Q: The target is a bacterial acyl-CoA-binding protein.

Target sequence: MALADDFQSAVERAPKLPKRPPSDILLQFYALFKQASVGDMEGDRPGFADFEGRAKYDAWSKLQGKAQEEAMQEYIALIERIEQEQNT

Starting binder: DEKEKRRRRRIEILSKLFLLYKELSKKKGKKERKEIKKRISKLFARLAKEDGPEFAKHAKDFFDFLFN

Predicted complex (target, then binder):
């Protein structure tokens, strides 16, 4: 119960970051968010011209098999690290 | 005080946005999706008015990235 609430809070806090995170960090947020909320990636890799879509697909696919709760915990740890690095 | 009330309203708006984006990701009908998008747009407009257009744009970009 508390973990899911903490995860939702973590997602809601990211827009409050004073600096936009680098693309690799944003992809980690995306991948962990999808693994935590949907589970393993299913579907075909986007076409080569869809650079953002391919990056998202690849990042999410690396988490195949990771439990939902573990992904939530890792998302929370990631936002806390970024907040600390940005002094927020 | 006013500072704390403003923070609570901002948190409430962001929570509503999270739930609306989540519902949008599940809906497939054109009418339902259009109505949810309309509610999302209104909340970002309110966020821009109360917390500034730059913050509202940053929040929108993040939610769009995360859910799409």
């Amino acid at each position: 119960m508390a973990l899911a609430d903490d995860f939702q809070s973590a997602v809601e806090r990211a827009p409050k970051l004073p600096k936009r995170p680098p693309s690799d960090i944003l992809l980690q947020f995306y991948a962990l968010f999808k693994q935590a909320s949907v589970g393993d990636m299913e579907g075909d890799r986007p076409g080569f011209a869809d650079f953002e879509g391919r990056a998202k697909y690849d990042a999410w696919s690396k988490l195949q098999g990771k439990a939902q709760e573990e992904a939530m915990q890792e998302y929370i740890a990631l936002i806390e690290r970024i907040e600390q690095e940005q002094n927020t | 005080d006013e500072k704390e009330k403003r923070r609570r309203r901002r948190i409430e708006i962001l929570s509503k946005l999270f739930l609306l984006y989540k519902e949008l990701s599940k809906k497939k009908g054109k009418k339902e999706r259009k109505e949810i998008k309309k509610r999302i747009s209104k909340l970002f407009a309110r966020l821009a008015k109360e917390d500034g257009p730059e913050f509202a744009k940053h929040a929108k970009d993040f939610f769009d990235f995360l859910f799409n």

A: All structures here are generated by models, and the effects on binding are predicted from them rather than measured.

Q: What does H58R do in the first round?

A: It is expected to enhance affinity and becomes the baseline. In the binder's third helix, His58 rests against target Pro15 and hydrogen-bonds to its backbone. Arg58 bonds to the backbone of target Leu17 instead, so its greater reach may suit that loop.

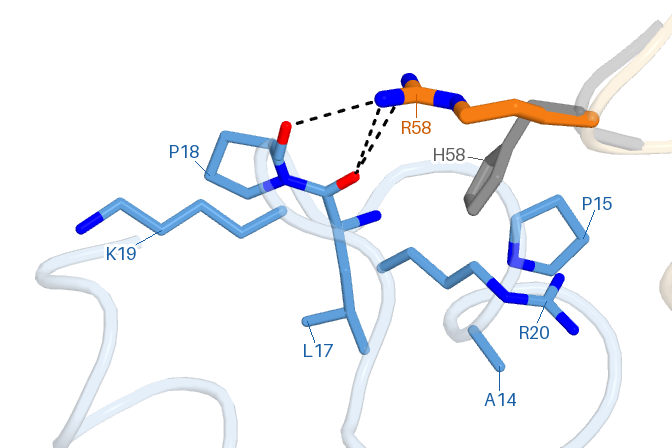
H58R, with the old side chain in gray, the new one in orange and target residues, including Pro15 and Leu17, in blue. Only one of the repeated predictions is pictured each time, with dashes for its possible hydrogen bonds; the text follows the consensus of the predictions, so the two can differ.

Q: What about L19H with F67M?

A: Computed binding goes down sharply, so neither is kept. Binder Leu19, in the first helix, only grazes target Gln8, while Phe67, in the third, lies against target Phe33. The variant cannot be placed reliably on the target, and either replacement could be responsible.

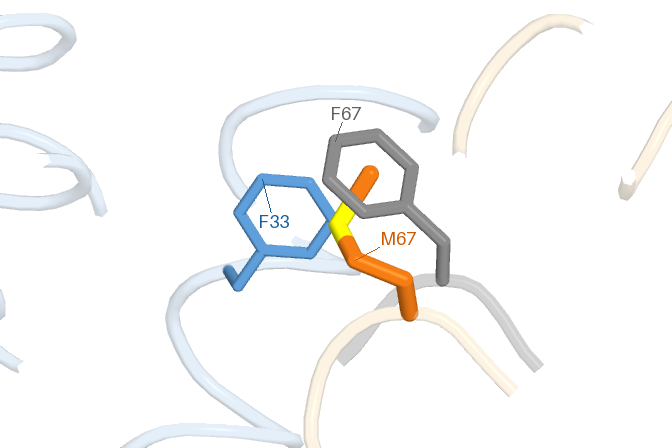
F67M beside target Phe33.

Q: And F67A alone?

A: This is expected to be a stronger binder, and it is carried forward. Ala67 gives up the ring's contact with target Phe33 but makes a backbone hydrogen bond to target Lys34. Binder Leu14 shifts from target Lys16 to Glu12, and binder Ser15 gains a hydrogen bond to target Gln8. A small side chain may let the binder settle differently, although its Arg10 sits near the like-charged target Lys16.

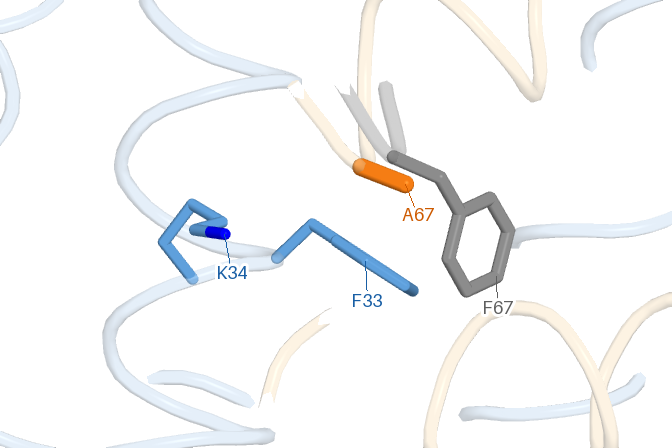
F67A with target Phe33 and Lys34.

Q: How do F65S and A67S fare together?

A: They are expected to reduce affinity greatly, and the baseline stands. Phe65, in the binder's third helix, nestles among target Leu26, Leu27, Tyr30, Glu52 and Lys56, with a backbone hydrogen bond to Lys56. No dependable arrangement emerges with the serines. Losing that large nonpolar ring is a plausible cause, though A67S may contribute.

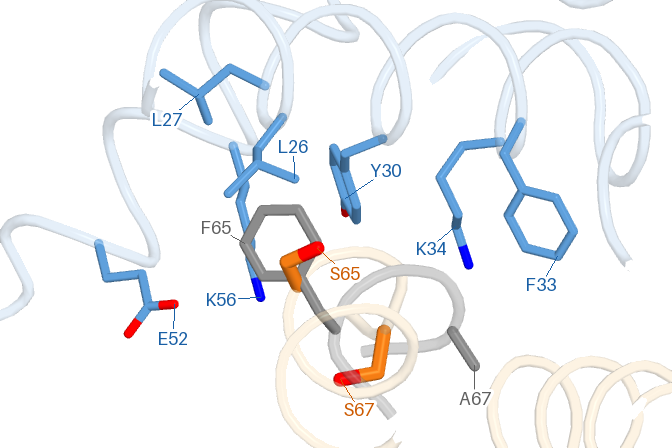
F65S and A67S amid target residues including Leu26, Tyr30, Lys34 and Lys56.

Q: What happens with K26T and F62V?

A: The result is expected to be a much weaker binder and is dropped. Binder Lys26, in the first helix, brushes target Ser37 and Val38, while binder Phe62, in the third, covers target Ala14, Pro15 and Leu26. The variant's placement is uncertain. Valine may be too short for that patch, but its effect cannot be separated from threonine's.

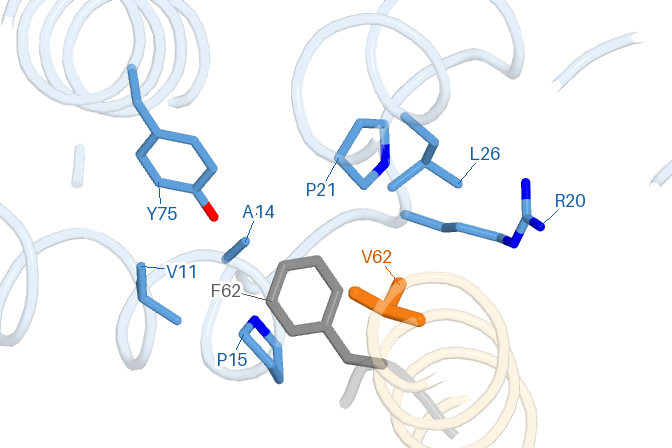
F62V near target Ala14, Pro15 and Leu26.

Q: What does F55L do?

A: Computed binding is essentially unchanged, so the baseline keeps Phe55. This third-helix ring lies against target Pro15 and Lys16, whereas leucine finds no lasting contact. The hydrogen bond from binder Ser15 to target Glu12 also goes, as does the contact of binder Phe65 with target Leu27, suggesting that these interactions are dispensable.

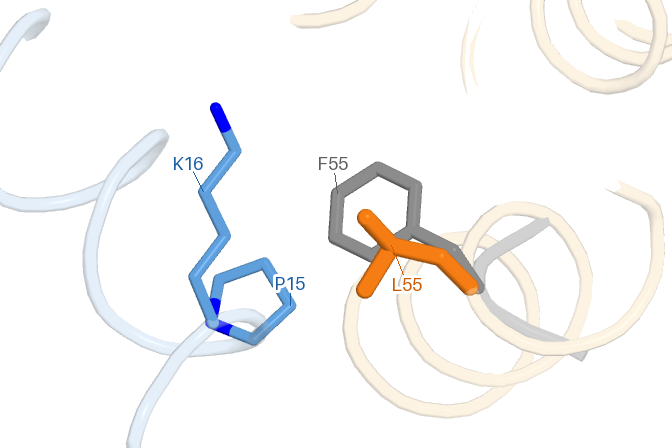
F55L beside target Pro15 and Lys16.

Q: How about S25D with F65N?

A: Computed binding falls steeply, and both are discarded. Binder Ser25, in the first helix, hydrogen-bonds to target Lys34. Aspartate could in principle pair with that lysine, but there is no trustworthy structure to show it. Polar asparagine is probably a poor substitute for the Phe65 ring, though the pair leaves the cause open.

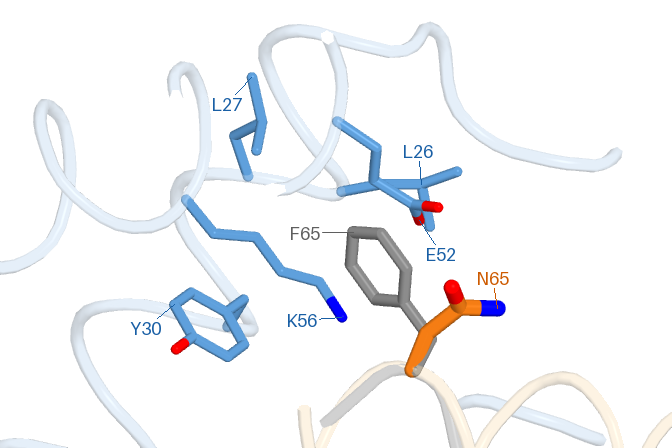
F65N, overlaid on the earlier design's pose, with target Leu26, Leu27, Tyr30, Glu52 and Lys56.

Q: And F65M by itself?

A: It is expected to reduce affinity greatly, so Phe65 stays. Methionine is hydrophobic, yet the variant has no well-defined position on the target. This single replacement suggests that the site around target Leu26 and Tyr30 needs the shape of a broad, rigid ring.

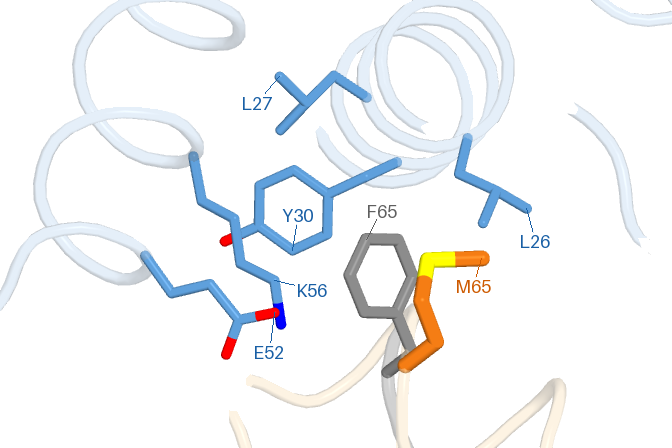
F65M among target Leu26, Leu27, Tyr30, Glu52 and Lys56.

Q: What comes of F63M?

A: This too is expected to be a far weaker binder, leaving the baseline as it is. Phe63, in the binder's third helix, contacts target Val11, and with methionine the complex is uncertain. The ring may also brace the binder's own helices, but the contacts do not establish that.

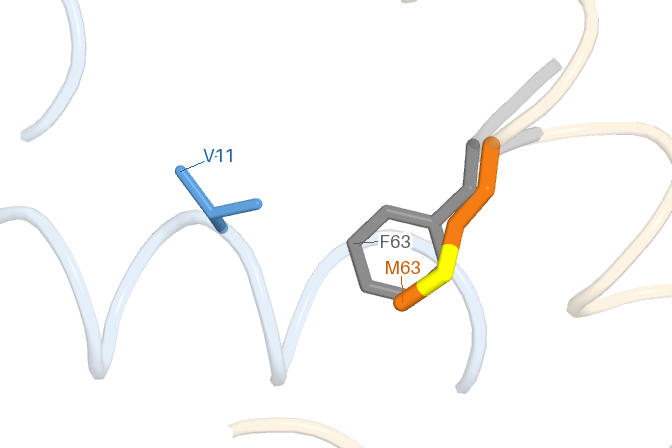
F63M next to target Val11.

Q: How does the round with F18L turn out?

A: Computed binding drops a long way, and Phe18 is retained. From the binder's first helix, it meets target Phe7, Gln8 and Val11. Leucine keeps Gln8 and Val11 but trades target Phe7 for Phe33. The larger ring may fill this surface better.

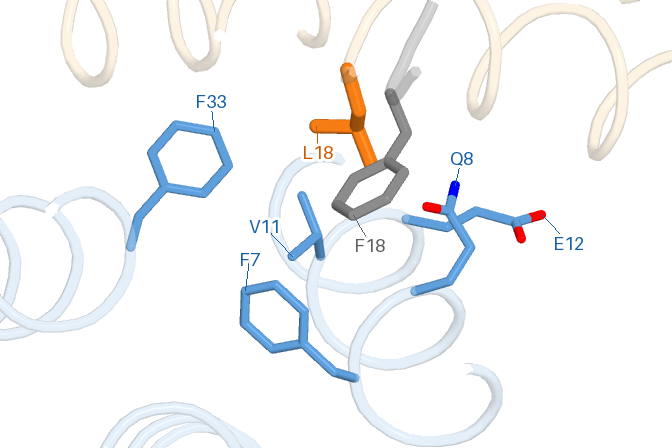
F18L with target Phe7, Gln8, Val11 and Phe33.

Q: What about K22V with A59V?

A: The pair is expected to enhance affinity and joins the baseline. In the binder's first helix, Lys22 touches target Ser37, whereas Val22 meets target Phe33. In the third, Val59 keeps alanine's contact with target Pro15. Better nonpolar packing from either valine may outweigh the losses: hydrogen bonds from binder Ser15 and Ser25 to target Glu12 and Lys34, respectively, and binder Phe55's contact with Pro15.

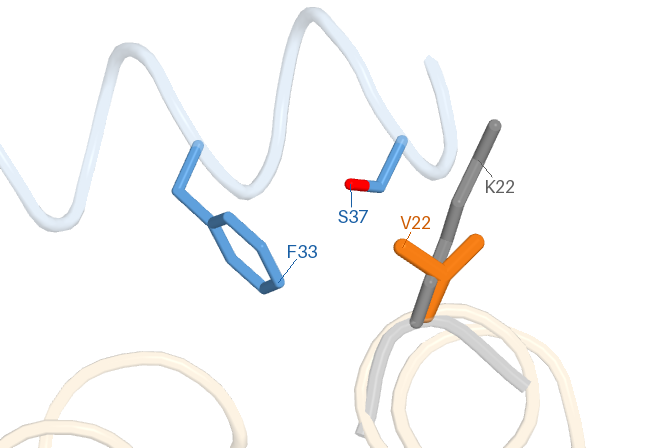
K22V near target Phe33 and Ser37.

Q: And S25A with F44L?

A: Computed binding goes up, and both are kept. Binder Ala25, like the serine, only skims target Phe33, Lys34 and Val38. Position 44, in the binder's second helix, has no consistent target contact before or after. Binder Phe62 regains target Leu26, but the edited residues' own contacts do not explain the gain.

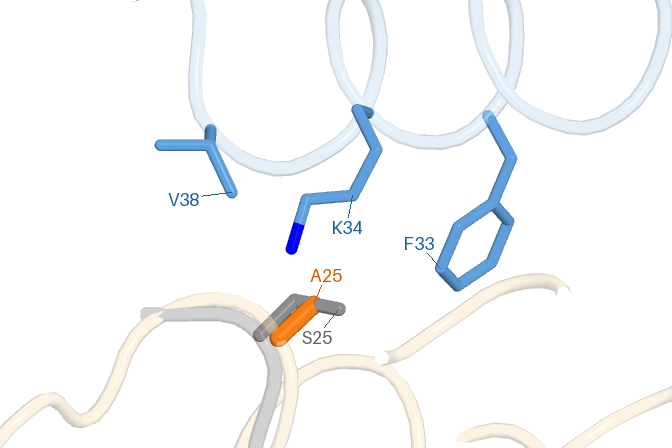
S25A beside target Phe33, Lys34 and Val38.

Q: What is the prediction for F18W with K26E?

A: They are expected to reduce affinity substantially, so the baseline holds. No reliable complex emerges. Tryptophan may be too bulky for the binder Phe18 site by target Phe7 and Val11, but the charge reversal at binder position 26 could also matter.

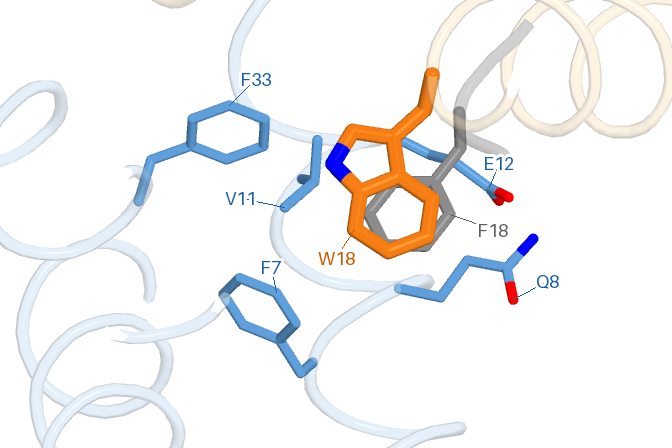
F18W near target Phe7, Gln8 and Val11.

Q: What does N68W do?

A: It is expected to make a much weaker binder and is set aside. Asn68, at the binder's tail, lightly touches target Tyr30 and Lys56. Tryptophan lies against target Gly53 and Lys56 and makes backbone hydrogen bonds to target Tyr30 and Lys34, while binder Ser15 gains one to target Glu12. These added contacts leave the loss unexplained.

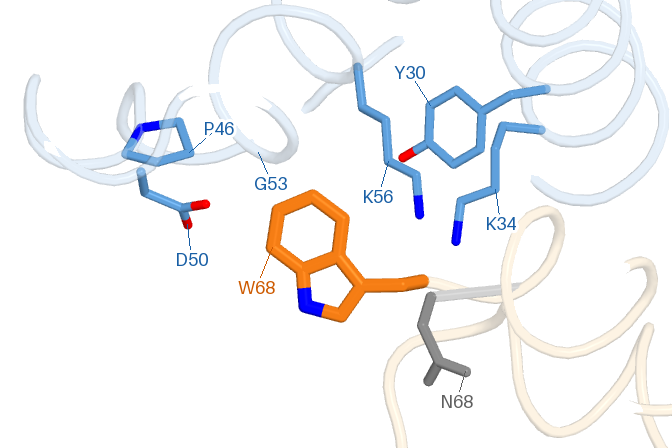
N68W with target Tyr30, Lys34, Gly53 and Lys56.

Q: How do K26W and V59Y fare?

A: Computed binding goes down markedly, and neither is adopted. Binder Trp26 reaches target Val38. Binder Tyr59 extends beyond target Pro15 to Glu12 and Lys16, hydrogen-bonding to the Glu12 backbone, and binder Ala25 engages target Phe33 and Lys34. However, binder Leu14, Phe62 and Phe63 lose target Glu12, Leu26 and Pro15, respectively. The extra bulk may displace neighbors that already fit.

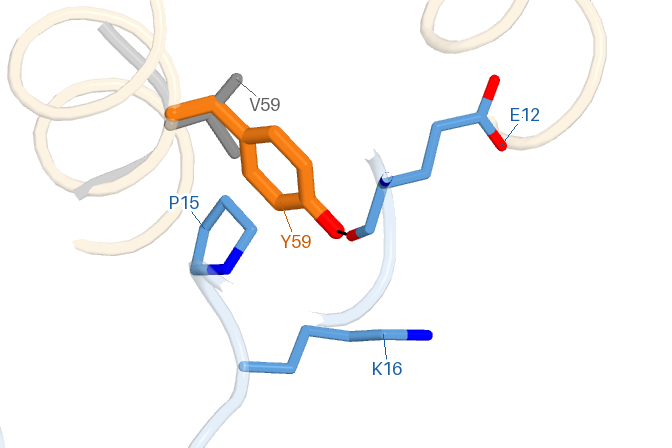
V59Y beside target Glu12, Pro15 and Lys16.

Q: What about F55L combined with F62L?

A: This is expected to be a stronger binder and becomes the baseline. Binder Leu55 keeps the contact with target Lys16, while binder Leu62 holds target Ala14 and Pro15 but lets go of Leu26 and Phe29. Binder Ala25 gains a backbone hydrogen bond to target Lys34, and binder Arg58 settles against Pro15. Smaller side chains may allow a closer fit. F55L alone makes little difference on an earlier baseline, which hints at a role for F62L or the combination.

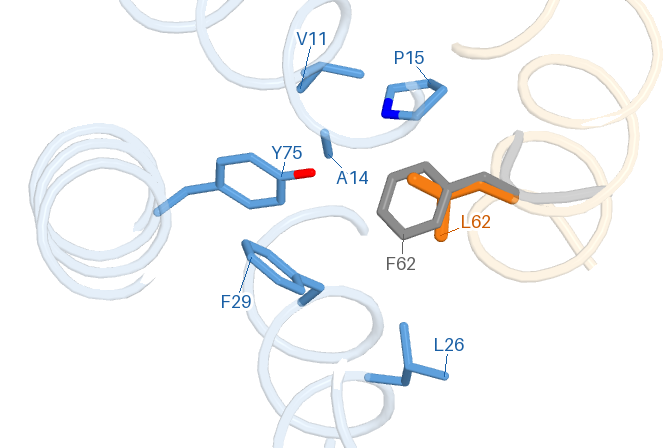
F62L with target Ala14, Pro15, Leu26 and Phe29.

Q: Which design comes out best overall?

A: The one carrying H58R, F67A, K22V, A59V, S25A, F44L, F55L and F62L. It is expected to be a far stronger binder than the starting design, and its interface is predicted with confidence.

Its sequence: DEKEKRRRRRIEILSKLFLLYVELAKKKGKKERKEIKKRISKLLARLAKEDGPELAKRVKDLFDFLAN

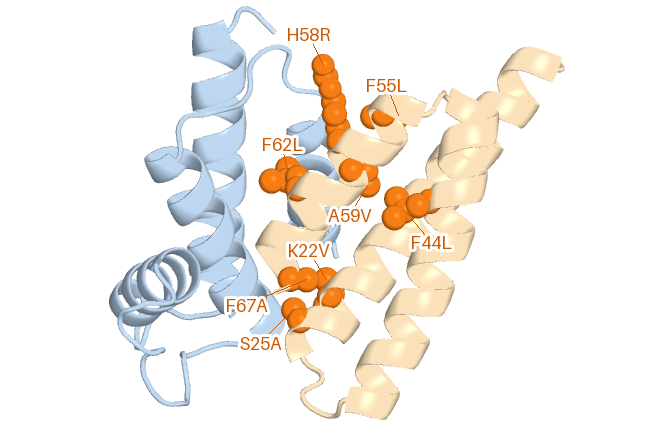
The whole final complex, with the target in pale blue, the binder in pale orange and side chains that differ from the start as orange spheres.

Q: So what does this target want from a binder?

A: The predictions favor a largely nonpolar face built from the binder's first and third helices. Phenylalanines appear to anchor it: Phe18 against target Phe7, Gln8 and Val11, Phe63 against target Val11 and Pro15, and Phe65 among target Leu26, Tyr30, Glu52 and Lys56. Binder Leu66, never varied, lies against target Phe29, Tyr30 and Phe33.

Around these, the favored designs have modest aliphatic side chains, though the evidence comes from paired replacements: Val22 by target Phe33, Ala25 by target Lys34, and Val59 and Leu62 by target Pro15. Single replacements support arginine at binder position 58, near Pro15, and alanine at 67, where a backbone hydrogen bond reaches Lys34.

The predictions disfavor replacing the anchoring rings, even with leucine at 18 or methionine at 63 or 65. They also disfavor tryptophan at 68 and large aromatics at 26 and 59 together, where new contacts come with much lower computed binding.